Interviewer: The starting design is a nanobody against a DUF4177 domain-containing protein from Oscillatoriales.

The target, possibly one domain of that protein, is: MQKWEYLLAEASPYPFGDKLITIYINGKEWRQWKDKTLYELVNYLGNEGWELVAFSHNSKSDNNYLIFKRPKMTI

The nanobody is: QVQLVESGGGLVQAGGSLRLSCAASGFTSKIISMHWYRQAPGKEREWVAAIIGSDDSTHYADSVKGRFTISRDNAKNTVYLQMNSLKPEDTAVYYCNVKTRDEGGEFEKYWGQGTQVTVSS

Structure prediction before any mutation:
């Protein structure tokens, strides 16, 4: 039976431009990704084997929520 | 209860200076960033400046770079906007805005009621 692992990314942008103020991955802040773009983050995770399966933008908070999955490997 | 209170607005001649303050209280969530916005009559609200909670880095709209300085008091959750070399085009209501993240991962934005800045020629 194929099992999946999941990753939640929370990406908060600056008011203008495409750079990010902060990123949280599974509830932990990834400070090294401050001032990088959402595009860079998504492609980095894609190269690590993660498939983006959901994207939600909250216009009130101006924040992005992304859910990724990848196969959970077993021997 | 979350409250944001702006002060320091007023009438000033072109070339003059004003210092705005925004006192933030009642926050139990982590402050991600603090901002100033402005809205001139008949125009959309525009972003002016930001200070980032994690590292105190500062960012400015091109229209105010070199003239405005955002800062904060580390002890009080108070943000300031020092406005120098004021122009009639800076006339607007200035709003304080704070972005937070709670323990559950929800982001929120809070707005003050605004303070009027009027720059006469």
């Amino acid at each position: 039976m194929q099992k999946w692992e999941y990753l939640l990314a929370e990406a908060s942008p600056y008011p203008f431009g495409d750079k990010l103020i902060t990123i949280y991955i599974n509830g932990k802040e990834w400070r090294q990704w401050k001032d990088k773009t959402l595009y860079e983050l998504v492609n980095y995770l894609g190269n690590e084997g993660w498939e983006l399966v959901a994207f939600s933008h909250n216009s009130k908070s101006d924040n992005n929520y992304l859910i990724f999955k990848r196969p959970k490997m077993t021997i | 209860q979350v409250q944001l209170v702006e002060s320091g607005g007023g009438l000033v001649q072109a070339g003059g200076s004003l210092r705005l303050s925004c006192a933030a209280s009642g926050f139990t969530s982590k402050i991600i960033s603090m901002h100033w916005y402005r809205q001139a009559p008949g125009k959309e609200r525009e972003w002016v400046a930001a200070i980032i909670g994690s590292d105190d880095s500062t960012h400015y709209a091109d229209s105010v770079k070199g003239r405005f300085t955002i800062s904060r008091d580390n002890a009080k959750n108070t943000v300031y906007l020092q406005m120098n070399s004021l122009k009639p085009e800076d006339t607007a209501v200035y709003y304080c805005n704070v972005k937070t993240r709670d323990e559950g991962g929800e982001f929120e934005k809070y707005w003050g009621q605004g303070t009027q800045v009027t720059v006469s020629s």

How does it sit?

Designer: Its CDR3 lies across the target's strands, with binder R101 pairing with target E10 and binder F107 resting alongside. CDR2 meets target Y14 and K34, CDR1 reaches target T22, Y24 and E29, and framework W47 covers target P15 and F16. These structures and the effects of all mutations are computed predictions, not measurements. Numbering is sequential along each chain, with no antibody scheme.

Interviewer: Each step builds on the best design so far, the template. What do K30W and H59V do?

Designer: The pair is expected to give a weaker binder. Binder K30 hydrogen-bonds to target Y24 and pairs with E29, whereas tryptophan only grazes Y24. Valine still leans on target Y14 but lacks the histidine's hydrogen bond. Either polar loss could be responsible, and neither mutation is kept.

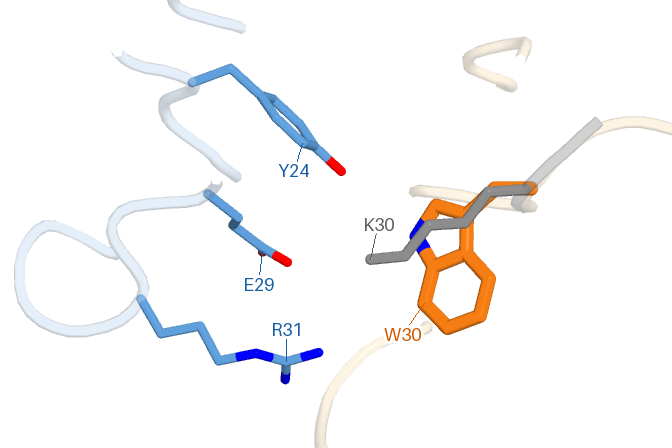
K30W beside target Y24, E29 and R31, with the old side chain gray, the new one orange and target residues blue. Only one of the repeated predictions is pictured each time, with dashes for its possible hydrogen bonds; the text counts only contacts that most of the models share.

Interviewer: What about E106I with K109R?

Designer: They are predicted to be beneficial, and both enter the template. Binder 106 only brushes target Y65 either way. At 109, lysine rests against target S61, while arginine also meets D62 and hydrogen-bonds to the backbone of S59 and K60. Its broad, donor-rich tip plausibly suits this loop, though the step doesn't separate the mutations.

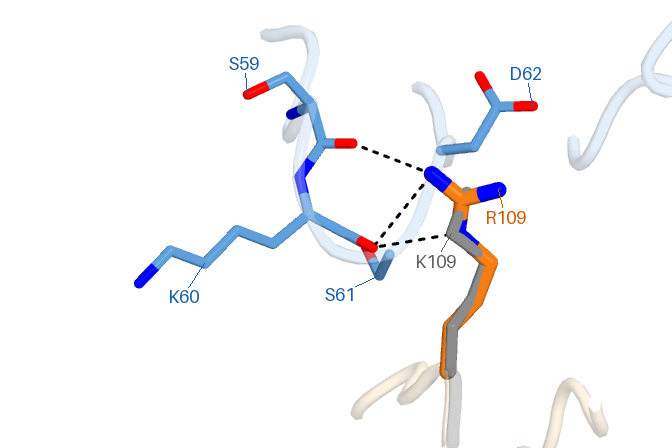
K109R with target S59, K60, S61 and D62.

Interviewer: And S57N?

Designer: The calculation strongly disfavors it. The serine hydrogen-bonds to target K34. Asparagine might fit that spacing poorly, but the variant has no reliable placement from which to tell.

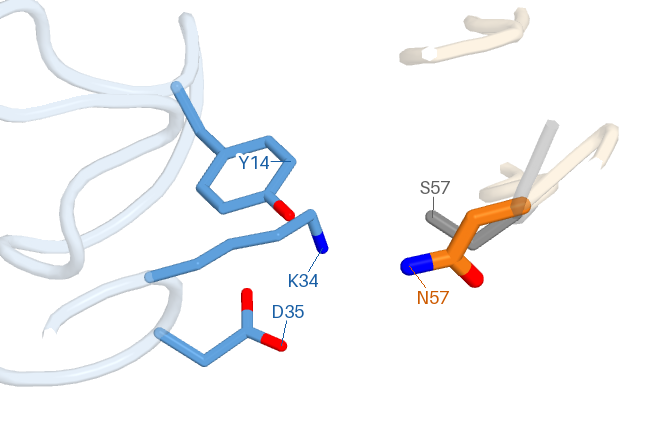
S57N, laid onto the earlier design's pose, near target Y14, K34 and D35.

Interviewer: How does H59Y fare?

Designer: It is much less likely to bind, by the model. The histidine hydrogen-bonds to target Y14 and nestles against Y14 and F16. A longer ring may not fit there, although the new arrangement is too uncertain to confirm that.

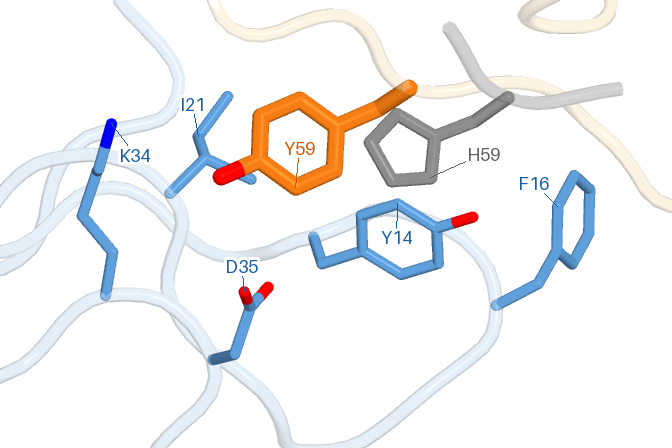
H59Y among target Y14, F16, I21, K34 and D35.

Interviewer: What comes of D55E with G105A?

Designer: Together they are predicted to be very harmful. Binder D55 forms a salt bridge with target K34, and binder G105 skims target E10 and Y65. A longer acid could misplace the charge, or alanine could restrict the loop, but no dependable pose emerges to settle it.

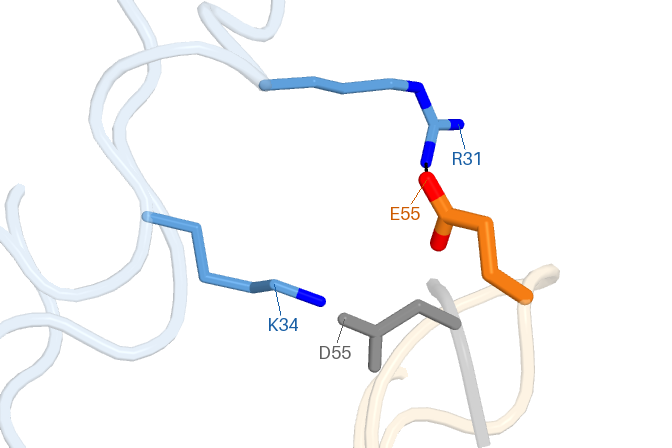
D55E near target R31 and K34.

Interviewer: And I52F?

Designer: A far weaker binder is expected. Isoleucine tucks among target Y14, I21 and K34. The variant can't be placed with confidence, so crowding by the rigid ring is only a guess.

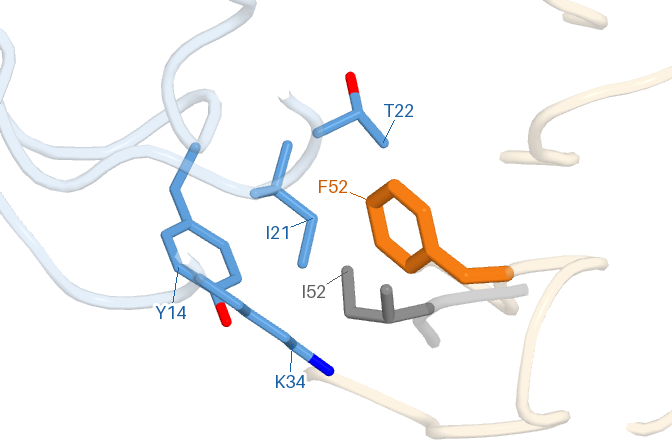
I52F with target Y14, I21, T22 and K34.

Interviewer: What does F107W do?

Designer: It is favored by the calculation and joins the template. Phenylalanine lies against target E10, S12, T22, Y24 and N63. Tryptophan trades T22 for Y65 and adds a hydrogen bond to E10, while binder I32 also eases off target T22. A broad ring carrying a donor seems to suit this partly polar surface.

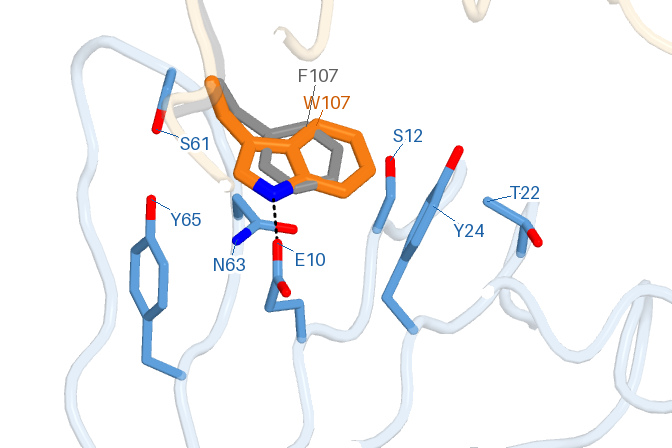
F107W against target E10, S12, T22, Y24, N63 and Y65.

Interviewer: How about S57H with R109Y?

Designer: The prediction is strongly deleterious. Histidine gains a hydrogen bond to target D35, where serine now only grazes K34. Tyrosine stays against target S61 and D62 but loses arginine's backbone bonds, and binder K99 loses its salt bridge to target D62. Those losses may outweigh the gain.

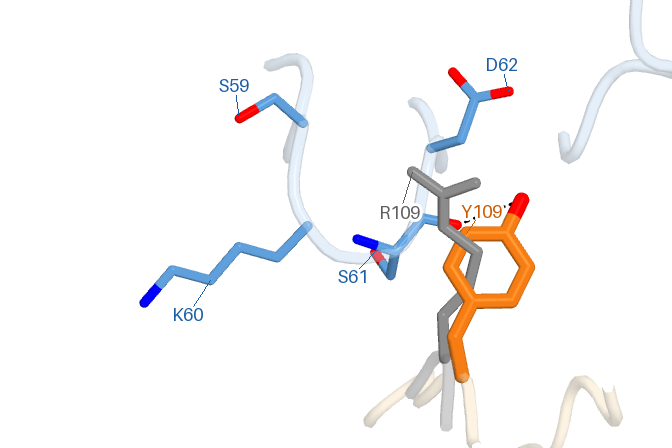
R109Y beside target S59 through D62.

Interviewer: And R101Y with R109K?

Designer: By the model, binding becomes far less likely. Tyrosine keeps the contact with target Y24 but has no charge to pair with E10. Lysine gives up the backbone bonds to target S59 and K60, and binder K99 again loses its salt bridge. Either mutation could be costly.

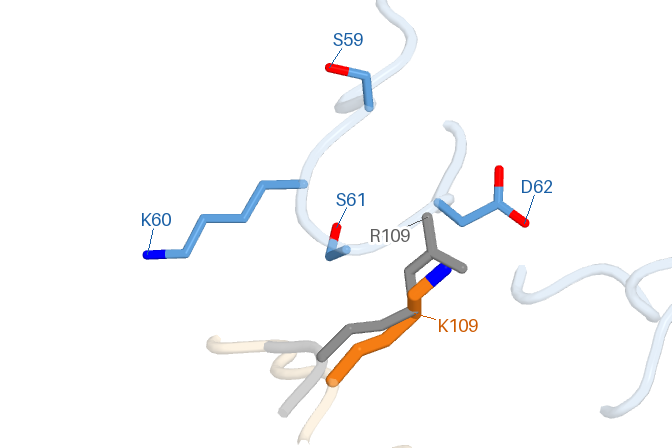
R109K with target S59, K60, S61 and D62.

Interviewer: What happens with G53A and S57D?

Designer: This step is predicted to be helpful, and both are carried forward. Aspartate turns a glancing contact with target K34 into a salt bridge, despite the like charge of target D35 nearby. Binder 53 has no steady contact before or after, though alanine might stiffen CDR2. Neither can take the credit alone.

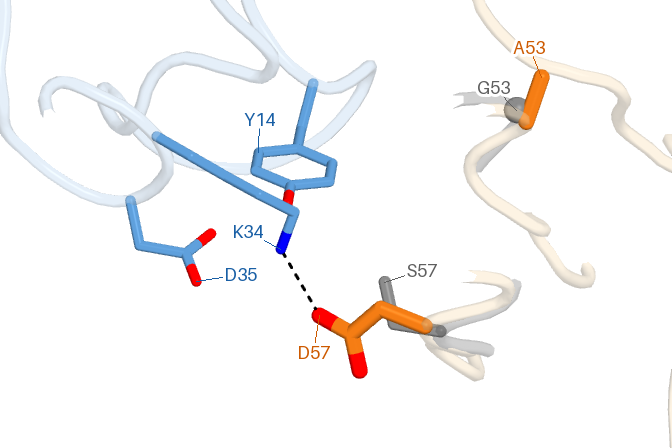
S57D and G53A with target Y14, K34 and D35.

Interviewer: And R101K?

Designer: It is heavily disfavored by the calculation. Lysine retains both the salt bridge to target E10 and the packing on Y24, so its own contacts don't explain that. However, binder K99 loses its pairing with target D62, and binder G105 its backbone bond to target Y65. Arginine may help hold CDR3 in position.

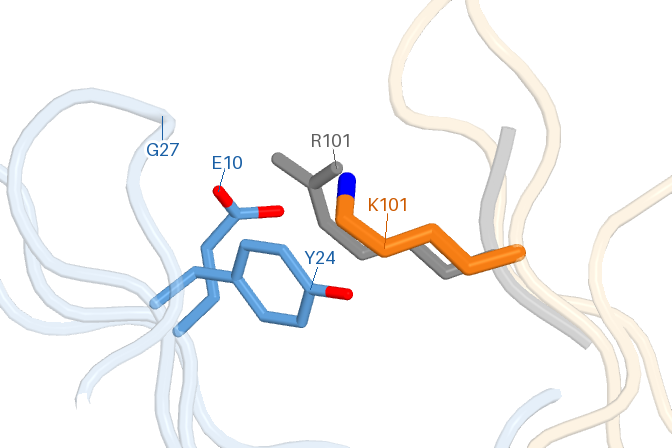
R101K near target E10, Y24 and G27.

Interviewer: What about D57S with D102S?

Designer: They are predicted to be about neutral, so the template stays. Serine hydrogen-bonds to target K34 in place of the salt bridge, and binder 102 has no lasting contact either way. This suggests that, with binder A53 present, the charge at 57 is dispensable.

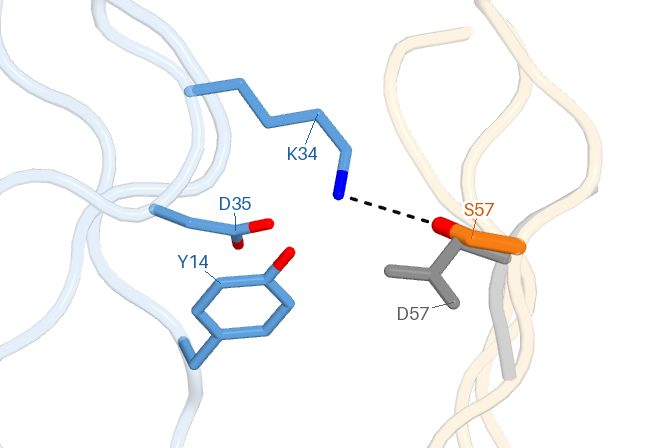
D57S beside target Y14, K34 and D35.

Interviewer: How do D57E and R109K fare?

Designer: That variant is expected to be a weaker binder. Glutamate keeps the salt bridge to target K34. Lysine pairs with target D62 but lacks arginine's backbone bonds, and binder K99 loses its bonds to the backbone of target P13 and D62. Charge alone seems not to replace arginine, though glutamate may share the blame.

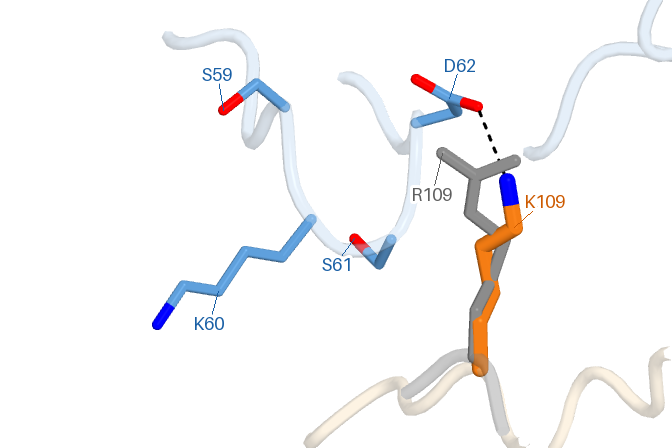
R109K alongside target S59 through D62.

Interviewer: And G105S?

Designer: It is predicted to be harmless, with no clear gain, and isn't kept. Serine preserves the backbone bond to target Y65 and adds a hydrogen bond to E10. That acid already has binder R101 and W107 as partners, so another may add little.

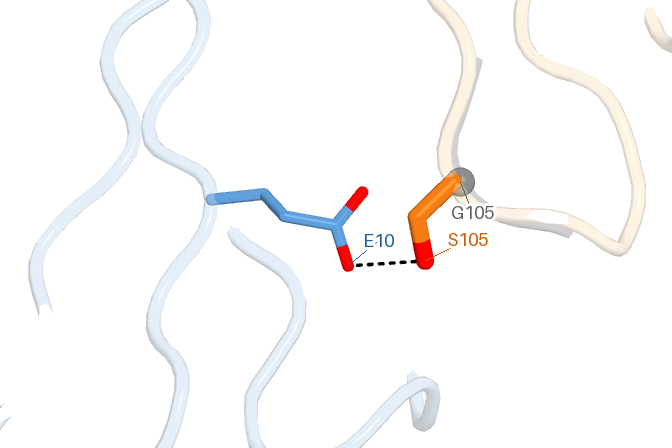
G105S with target E10.

Interviewer: What does I32V do?

Designer: The model makes it much less likely to bind. Isoleucine only brushes target I21, T22 and Y24, and valine no longer reaches I21. Elsewhere, despite some new contacts, binder K30 loses target Y24 and E29, and binder H35 leaves target P15. The isoleucine may therefore help seat CDR1.

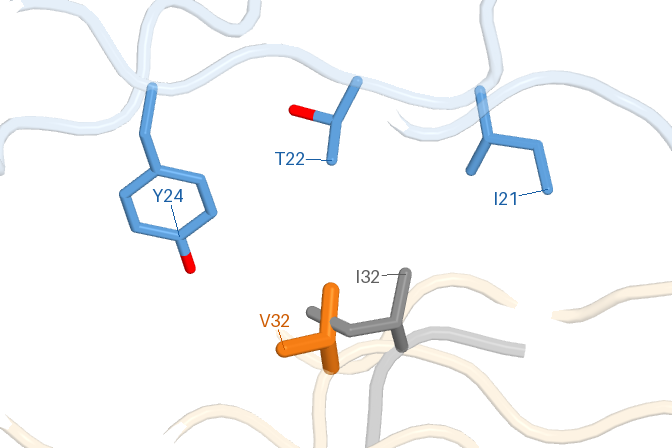
I32V near target I21, T22 and Y24.

Interviewer: And R109Q?

Designer: It is predicted to be highly deleterious. Glutamine keeps the backbone bond to target K60 but loses the one to S59 and the contact with D62. Binder K30 and H35 also lose their partners, hinting at a wider shift. As a lone mutation, it supports the value of arginine here.

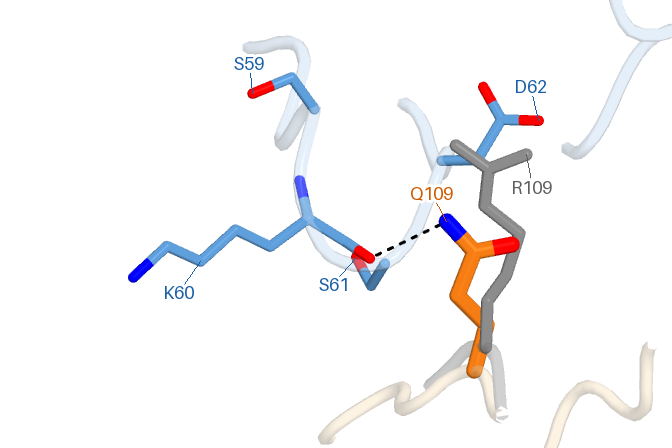
R109Q with target S59, K60, S61 and D62.

Interviewer: Which design comes out best overall?

Designer: The template carrying G53A, S57D, E106I, F107W and K109R. It is expected to be a far stronger binder than the start, with a confidently predicted interface.

Its sequence is: QVQLVESGGGLVQAGGSLRLSCAASGFTSKIISMHWYRQAPGKEREWVAAIIASDDDTHYADSVKGRFTISRDNAKNTVYLQMNSLKPEDTAVYYCNVKTRDEGGIWERYWGQGTQVTVSS

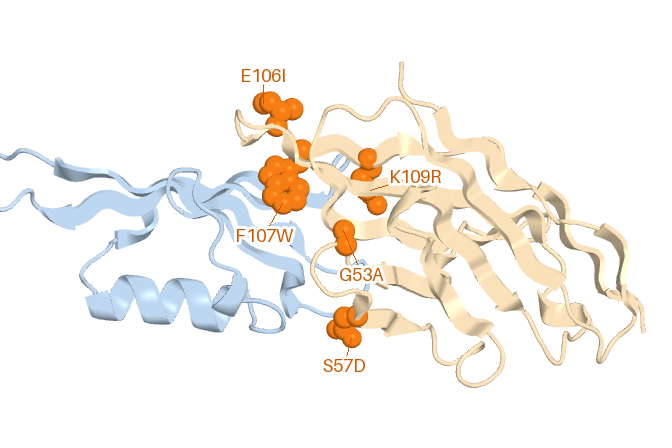
The whole final complex, target pale blue and binder pale orange, with side chains that differ from the start as orange spheres.

Interviewer: So what does this target want from a binder?

Designer: In CDR3, the predictions favor arginine at 101 for target E10, tryptophan at 107 across the strands, and arginine at 109 for the backbone of target S59 and K60, with binder K99 still paired to target D62.

In CDR2, they favor keeping I52 and D55 against target K34, aspartate or serine at 57, and histidine at 59 for target Y14. The best design also retains binder K30 for target Y24 and E29, binder I32 in CDR1, and binder H35 and W47 over target P15.

They disfavor larger rings at binder 52 and 59, asparagine at 57, valine at 32, and replacing either of those arginines, even with lysine.